# Exosporium protein C: a review of antibody designs against a strand-and-loop site

The target is exosporium protein C from Bacillales, possibly one domain of it; the exosporium is the outermost layer of some bacterial spores. The site combines strand residues (S45 to G49, R67, S71, F107 to R109) with loop residues (F5 to V7, L43, S110 to A112). It offers greasy patches at F5, V7, F107 and A108, beside charged E47, R67 and R109.

Target sequence: MAIPFGVGTETTVLTLPVVTTQNLQPVKLDGFVQIQAVIPLGLLSYEYGVNLRIRRNGNLLLTETLRQGNSITLTLSFTQVSSIPISLVDNNSLLGTNTYTVTVEFFARSGAGVTITAQSRAINALTI

The binder is an antibody Fv with a heavy and a light chain, each numbered sequentially from its first residue.

Starting design: VH: EVQLVESGGGLIQPGGSLRLSCAASGLTVEEDFMHWVRQAPGKGLEWVSVLYFSGRADYADSVKGRFTISRNNSKNTLYLQMNSLRAEDTAIYYCARDLGQGPDSWGQGTLVTVSS VL: DIQMTQSPSSVSASVGDRVTITCRASQGINEELAWYQQKPGKAPQLLIYAASTLQSGVPPRFSGSGSGTDFTLTITSLQPEDFASYYCQQYLTLSSITFGGGTKVEIK

The predicted pose of the binder on its target:
């Protein structure tokens, strides 16, 4: 799944509806999102930044930031894969359906040739 | 709100040295790409240097070997060390934040005058 | 280095006029182009990035277009606060950013 570059541009990569039977029922969220960066041929270095955000019904719960980069001497393009873990307990759920969304924002890059995709990804919920 | 405040400009003789500071608030200088851009009186904008969030730096050819960009993360401050100053270095110097779509937040600038 | 040729160098216009400023890159830069406004005695401010995307808070009378080598900034109904200098800037990579020579938009 391609993630377009843009400050403030969020791409939804996971959606999980969770039904609770009481207000403030704890919901444990666990999962991951794999981020693949494609680094073009001929770069001597690269730097990029990605934000992963988790919301309940649009309300922000967590932001995770990944910044990656290296100085390299490569003759070919290559890919870099990073796994961003998800682990949190939401203590503020509402009675009924709570929709959790995971978004990715590709917010920084050192050159236009760097591209980002979301690869394998999963999220689970356990009501407590 | 992002704010960038440059300081340290002044009058200096050719061959002299000067260090500019850019104090940041509303952003973390370690986490962003930071530029110095200058503007000679009555002239256009000229890129000077960039500091990457990794700490690597690049320079315009006109200043390479004479200027050094750096930061102090605990003070959230960007610096430009200017050595072997020349009359052509006379300009207002701006610091600016960039995330890969061009500088999007700029300071007010600090004037450097290199004159006998 | 990618050279940015901006024209005209100045334009005299009245409030309500349509103003068009052009910028040409010496090689292809896709849509990696920004436009800045600079009022006298002030720092530049970002107007447009990615050739055509307005920065937050920028009035809709500003628009950008183009790709590759030829780019245009348009002000569709000039206002008193729009008398300023305008610069294009390419950002294909951070280590090679370059600005156009500027266009001064003057009253009358």
């Amino acid at each position: 799944m391609a993630i377009p570059f843009g400050v403030g541009t969020e791409t939804t990569v996971l959606t999980l509806p969770v039904v609770t039977t009481q207000n403030l029922q704890p919901v444990k969220l666990d999962g991951f999102v794999q981020i693949q960066a494609v680094i073009p041929l001929g770069l001597l270095s690269y730097e990029y930044g990605v934000n992963l955000r988790i919301r309940r019904n649009g309300n922000l719960l967590l932001t995770e930031t990944l910044r990656q980069g290296n100085s390299i001497t490569l003759t070919l393009s290559f890919t870099q894969v990073s796994s961003i873990p998800i682990s949190l307990v939401d203590n503020n759920s509402l009675l009924g359906t709570n929709t959790y969304t995971v978004t990715v924002e590709f917010f920084a890059r050192s050159g236009a040739g760097v591209t980002i995709t979301a690869q394998s990804r999963a999220i689970n919920a356990l009501t407590i | 709100e992002v704010q960038l405040v440059e300081s340290g400009g002044g009058l200096i003789q050719p061959g002299g040295s000067l260090r500019l500071s850019c104090a940041a608030s509303g952003l973390t200088v370690e986490e962003d790409f930071m530029h110095w851009v200058r503007q000679a009186p009555g002239k256009g904008l000229e890129w000077v240097s960039v500091l990457y969030f990794s700490g690597r730096a690049d320079y315009a050819d006109s200043v390479k070997g004479r200027f050094t960009i750096s930061r102090n993360n605990s003070k959230n401050t960007l610096y430009l060390q200017m050595n072997s100053l020349r009359a052509e270095d006379t300009a207002i110097y701006y610091c600016a934040r960039d995330l890969g779509q061009g500088p999007d937040s700029w300071g007010q600038g600090t004037l450097v005058t290199v004159s006998s | 280095d990618i050279q940015m040729t901006q024209s005209p160098s100045s334009v005299s216009a009245s409030v309500g006029d349509r103003v068009t400023i052009t910028c040409r890159a010496s090689q292809g830069i896709n849509e990696e182009l920004a436009w800045y406004q600079q009022k006298p005695g002030k720092a530049p401010q970002l107007l447009i990035y990615a050739a055509s995307t307005l920065q937050s808070g920028v009035p809709p009378r500003f628009s950008g277009s183009g790709s590759g080598t030829d780019f245009t900034l348009t002000i569709t109904s000039l206002q008193p606060e729009d008398f300023a200098s305008y610069y294009c800037q390419q950002y294909l990579t951070l280590s090679s950013i370059t600005f156009g020579g500027g266009t001064k938009v003057e009253i009358k």

In the starting model, heavy E31 pairs with target R67 and light E32 with target R109. Heavy F33, Y52 and F53 lie over the E47 region, and heavy L99 covers V7 and A108. Structures and outcomes alike are computed, not measured.

## 1. Heavy P103 and light N30

The replacements are P to F at heavy position 103, in CDR-H3, and N to K at light position 30, in CDR-L1. Neither old residue has a steady contact with the target. Together they are predicted to be advantageous, and the mutant becomes the working design. Light K30 only just reaches target A112 and G113, while heavy F103 still touches nothing there. Elsewhere, heavy F33 gains packing on A108 and heavy Q101 on V7. Slightly better packing may explain the gain, but the two edits cannot be separated.

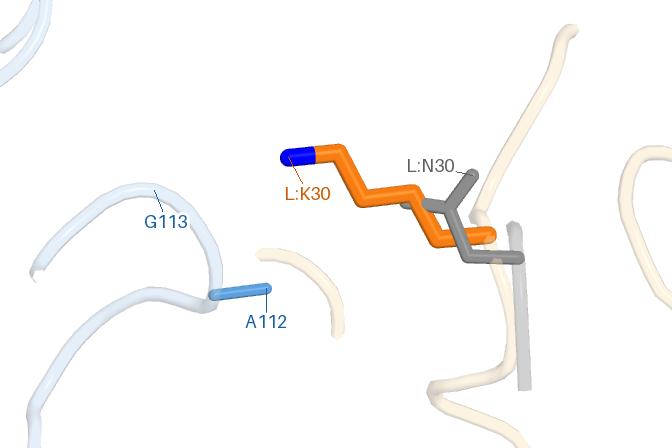
Light N30K beside target A112 and G113, with the old side chain in gray, the new one in orange and the target in blue. Only one of the repeated predictions is pictured each time, with dashes for its possible hydrogen bonds; the text follows the consensus of the predictions, so the two can differ.

## 2. Heavy Y52 and heavy L99

Y to K at heavy position 52 (CDR-H2) is combined with L to I at heavy position 99 (CDR-H3). Y52 packs on target E47 and S110. L99 packs on V7, F107 and A108, and its backbone pairs with that of R109. This mutant is predicted to be severely damaging, so the working design stays. The model gives no reliable placement, hence no new contacts to read. Losing the aromatic ring at 52 is a plausible cause, though the change at 99 may contribute.

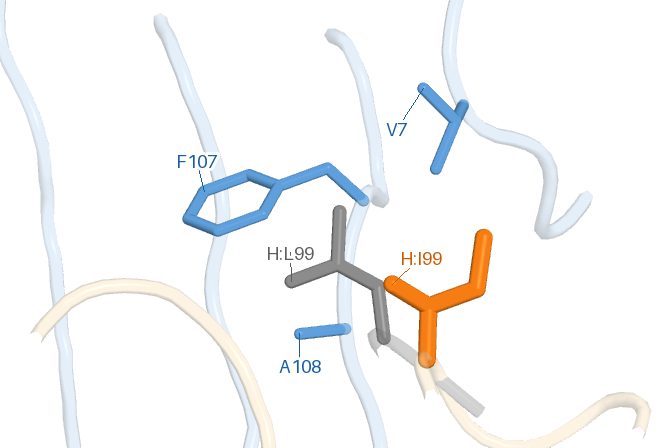
Heavy L99I beside target V7, F107 and A108.

## 3. Light T93

A single replacement, T to D at light position 93, falls in CDR-L3, where T93 lies at the margin of target L43, S110 and G111. It is predicted to be advantageous and is carried forward. D93 has the same marginal neighbors. Farther away, heavy F53 gains packing on A108 but gives up its packing on E47 and its backbone hydrogen bond to that residue. These contacts do not clearly explain the benefit.

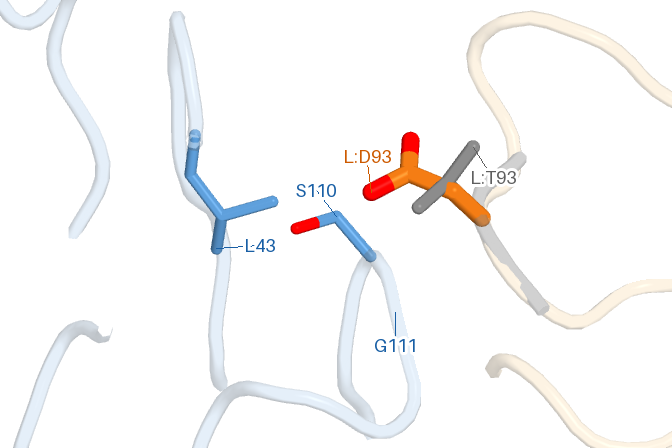
Light T93D beside target L43, S110 and G111.

## 4. Heavy D98

D to S at heavy position 98 removes a negative charge from CDR-H3. D98 has no steady contact with the target. The replacement is predicted to be tolerated, with essentially no change, and the working design is kept. S98 makes no steady contact either, though heavy F53 gains packing on F107. The likely reason is simply that this side chain does little at the interface.

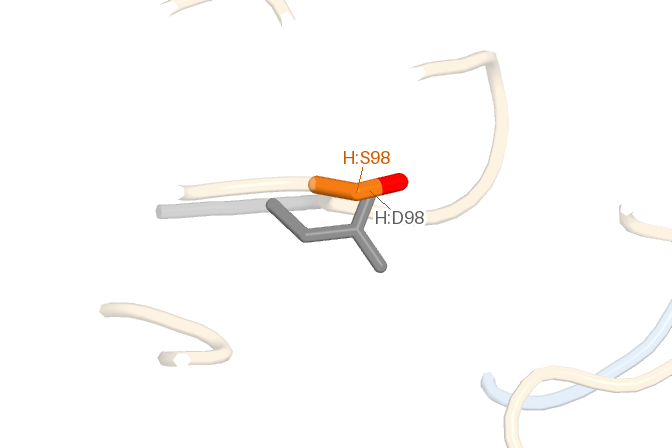
Heavy D98S, with no target residue close enough to be drawn.

## 5. Heavy E31, heavy F33 and light E32

Three replacements come together: E to Q at heavy 31 and F to Y at heavy 33, both in CDR-H1, and E to L at light 32 in CDR-L1. E31 forms a salt bridge with target R67, packs on it and adds a backbone hydrogen bond. F33 packs on E47, A108, R109 and S110. Light E32 forms a salt bridge with R109 and packs on A112. The outcome is predicted to be severely damaging, and the mutant is dropped. No dependable placement emerges. Two acids facing two target arginines are neutralized at once, which probably matters, but the share of each edit is unknown.

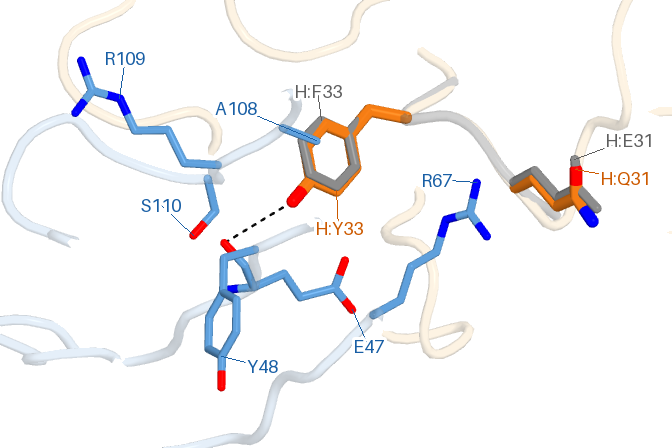
Heavy E31Q and F33Y beside target E47, Y48, R67, A108, R109 and S110.

## 6. Light E32 and light L92

Here light E32 becomes D, and light L92, in CDR-L3, becomes K. E32 holds its salt bridge with target R109 and packs on A112; L92 pairs backbone to backbone with A112. The pair is predicted to be strongly damaging, leaving the working design in place. D32 keeps its packing on A112 but loses the salt bridge, and K92 keeps the backbone pairing. Heavy L99 also loses F107, and heavy Q101 loses V7. Aspartate's shorter side chain may be unable to maintain the charge pair, although K92 could also be at fault.

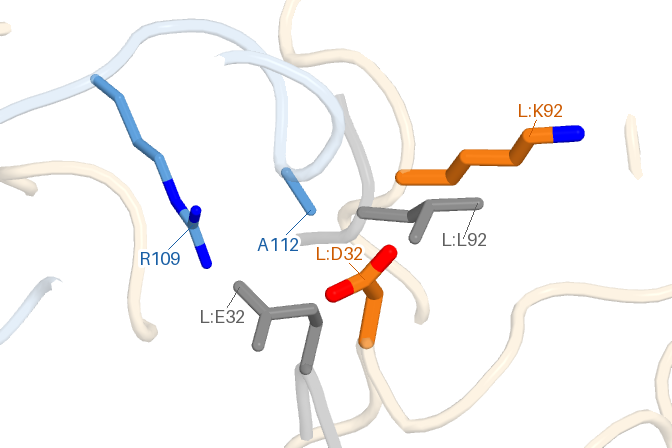
Light E32D and L92K beside target R109 and A112.

## 7. Heavy R56, heavy L99 and heavy Q101

This mutant carries R to N at heavy 56 (CDR-H2), plus L to F at 99 and Q to K at 101 (both CDR-H3). R56 hydrogen bonds to target S45, and packs on and forms a salt bridge with E47. L99 covers V7, F107 and A108 and pairs with the R109 backbone, while Q101 packs on F5 and V7. The combination is predicted to be damaging and is not adopted. N56 makes only marginal contact with S45, E47, N70 and S71. F99 retains every L99 contact, K101 keeps V7 but not F5, and heavy S54 gains packing on G69. The lost charge pair with E47 is the likeliest reason.

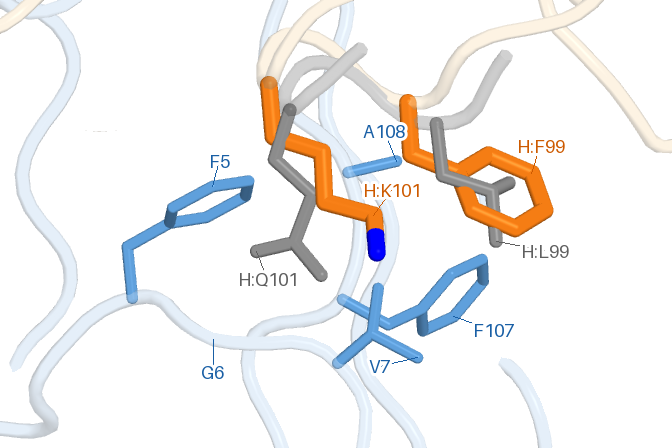
Heavy L99F and Q101K beside target F5, G6, V7, F107 and A108.

## 8. Heavy R56 and heavy Q101

R to K at heavy 56 keeps the positive charge, while Q to E at heavy 101 adds a negative one. The old residues are as before: R56 on target S45 and E47, Q101 on F5 and V7. Even so, the mutant is predicted to be severely damaging, and the working design stands. K56 hydrogen bonds to and packs on S45, but its salt bridge with E47 is gone. E101 keeps F5 and V7, and its side chain hydrogen bonds to the V7 backbone. Heavy F53 shifts from A108 to E47, adding a backbone hydrogen bond there, and L99 loses F107. Lysine's positive charge seems not to replace arginine here, though E101 remains a possible cause.

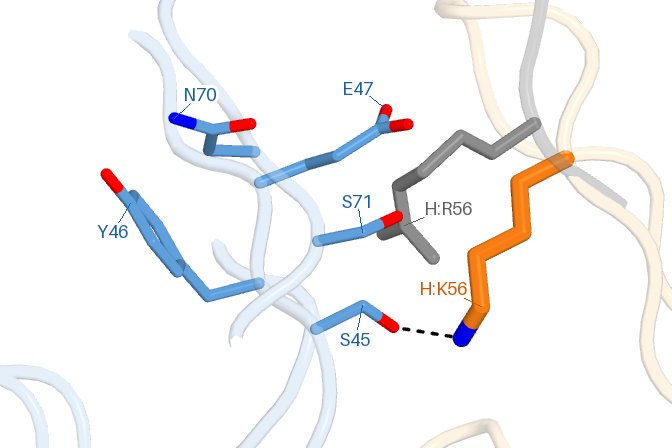
Heavy R56K beside target S45, Y46, E47, N70 and S71.

## 9. Light D93 and light L94

D to L at light 93 and L to F at light 94 both alter CDR-L3. D93 lies at the edge of target L43, S110 and G111; L94 packs on S110 and pairs with its backbone. Computation predicts a damaging result, so neither replacement is kept. L93 now packs on L43, and F94 retains both L94 contacts. Heavy F53 gains a backbone hydrogen bond to E47, while heavy R56 loses its packing on that residue. The extra greasy contact evidently does not compensate; loss of the acid at 93 may be the reason, but F94 is not excluded.

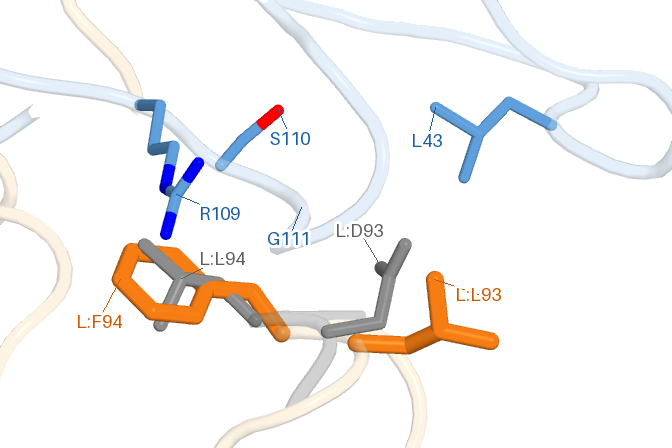
Light D93L and L94F beside target L43, R109, S110 and G111.

## 10. Heavy E31 and heavy R56

E to T at heavy 31 meets R to L at heavy 56. E31 engages target R67 through charge, packing and its backbone; R56 engages S45 and E47. The double mutant is predicted to be strongly damaging and goes no further. T31 keeps only the backbone hydrogen bond to R67, while L56 packs on N70 and S71. Heavy Y52 gains S45 and F53 a backbone hydrogen bond to E47, but F53 loses A108 and L99 loses both F107 and A108. Both replacements discard a charge that faces its opposite, a likely joint cause.

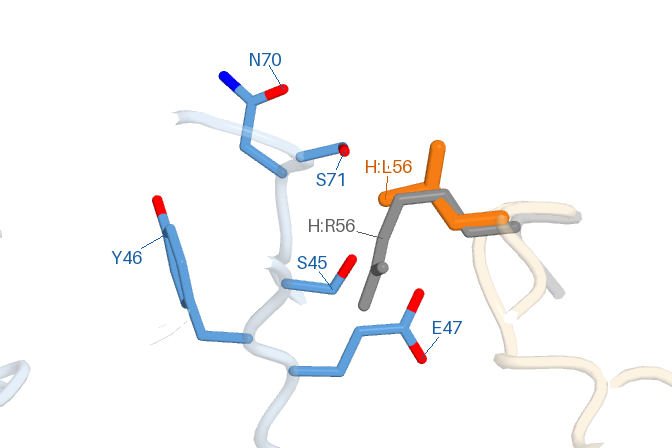
Heavy R56L beside target S45, Y46, E47, N70 and S71.

## 11. Heavy E30, heavy D32 and light T53

The replacements are E to S at heavy 30 and D to Y at heavy 32, in CDR-H1, with T to N at light 53, in CDR-L2. None of the old residues steadily touches the target. As a set they are predicted to be advantageous, and this mutant becomes the working design. The new residues make no steady target contact either, so the contacts do not explain the gain, nor show which edit supplies it.

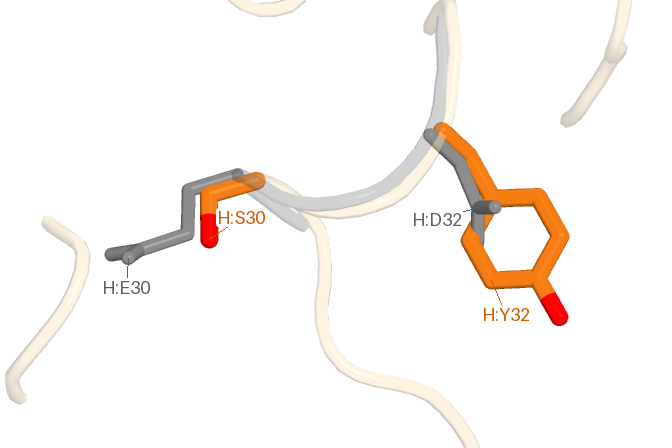
Heavy E30S and D32Y, with no target residue close enough to be drawn.

## 12. Heavy F53, heavy R56 and light L94

F to E at heavy 53 joins R to K at heavy 56 and L to F at light 94. F53 packs on target Y48, R67 and A108. R56 hydrogen bonds to and packs on S45 and forms a salt bridge with E47, and L94 packs on S110 and pairs with its backbone. The triple mutant is predicted to be severely damaging, and the working design is unchanged. Its placement is too uncertain to assign contacts. Trading an aromatic ring for a charge at 53 probably hurts, but the other edits may share the blame.

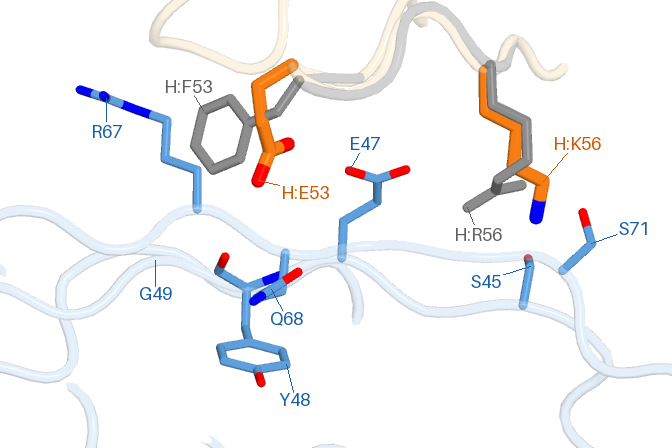
Heavy F53E and R56K, with the mutant laid onto the earlier design's pose, near target S45, E47, Y48, G49, R67, Q68 and S71.

## 13. Heavy Y52, heavy F53 and heavy Q101

Y to N at 52, F to W at 53 and Q to K at 101 all fall in the heavy chain. Y52 packs on target E47 and S110, F53 on Y48, R67 and A108, and Q101 on F5 and V7. Again the prediction is strongly damaging, and the mutant is set aside. N52 packs on and hydrogen bonds to E47 but loses S110. W53 packs on E47, Y48 and A108, and its side chain hydrogen bonds to the Q68 backbone, yet it loses R67. K101 keeps only V7. Heavy S54 loses its backbone hydrogen bond to E47, and R56 its salt bridge there. The smaller, non-aromatic N52 may be a main cause, though the edits are not separated.

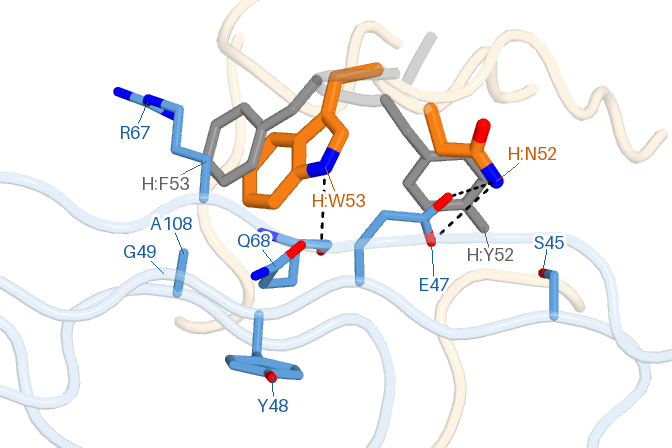
Heavy Y52N and F53W beside target S45, E47, Y48, G49, R67, Q68 and A108.

## 14. Heavy L99 and heavy Q101

L to G at heavy 99 accompanies Q to D at heavy 101. L99 packs on target V7, F107 and A108 and pairs with the R109 backbone; Q101 packs on F5 and V7. The mutant is predicted to be damaging, and the working design remains. G99 has only a marginal contact with V7 and loses the backbone pairing, while D101 keeps F5 alone. Heavy F53 gains F107, but R56 loses its packing on S45. Glycine has no side chain to cover the greasy patch, a probable reason, with D101 a possible contributor.

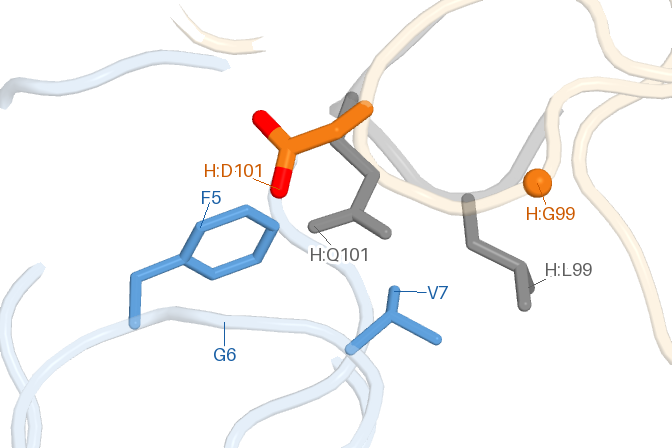
Heavy L99G and Q101D, with the old binder laid onto the new pose, near target F5, G6 and V7.

## The overall best design

The best design is the mutant from trial 11. It combines heavy E30S, D32Y and P103F with light N30K, T53N and T93D, and is predicted to be far better than the start.

Final design: VH: EVQLVESGGGLIQPGGSLRLSCAASGLTVSEYFMHWVRQAPGKGLEWVSVLYFSGRADYADSVKGRFTISRNNSKNTLYLQMNSLRAEDTAIYYCARDLGQGFDSWGQGTLVTVSS VL: DIQMTQSPSSVSASVGDRVTITCRASQGIKEELAWYQQKPGKAPQLLIYAASNLQSGVPPRFSGSGSGTDFTLTITSLQPEDFASYYCQQYLDLSSITFGGGTKVEIK

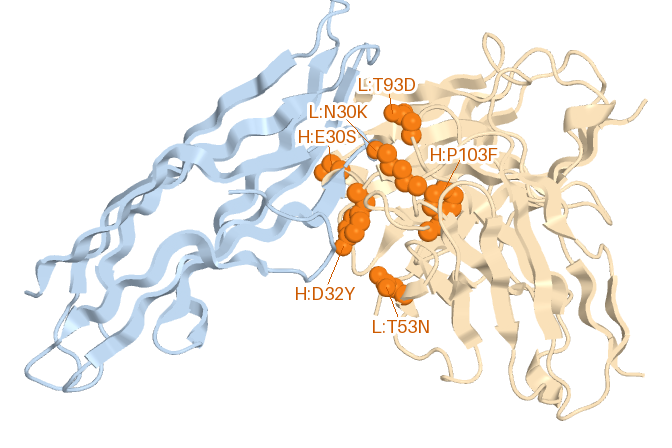
The whole final complex, with the target in pale blue, the binder in pale orange and the side chains that differ from the start as orange spheres.

## What this target wants from a binder

The predictions favor acids facing the target's arginines: glutamate at heavy 31 near R67 and at light 32 near R109. Every replacement tried there falls in a strongly damaging combination, including the conservative D at light 32. The final model still shows E31 packing on R67, but no longer lists their salt bridge, so that pairing is less certain.

Near target E47 and S45, arginine at heavy 56 is favored; N, K and L all appear in damaging mutants. Aromatic residues suit heavy 33, 52 and 53, though each was changed only alongside other edits, and even W at 53 belongs to a failing set. At heavy 99, leucine fits the V7, F107 and A108 patch. Glycine loses that cover, while F keeps the contacts in a mutant that is still damaging, so contacts alone do not settle the choice.

Heavy Q101 is best left alone for now, since K, E and D appear only in damaging combinations. Light L92 and L94 contribute backbone pairing, and no replacement there has been tested alone. Aspartate at light 93 has the clearest support, because T to D was tried by itself.

Positions away from the target also deserve attention: several edits without steady contacts belong to advantageous sets, while heavy D98 tolerates serine. What the predictions advise against is removing or swapping the charges at heavy 31, heavy 56 and light 32, or giving up the aromatic and greasy cover at heavy 52, 53 and 99.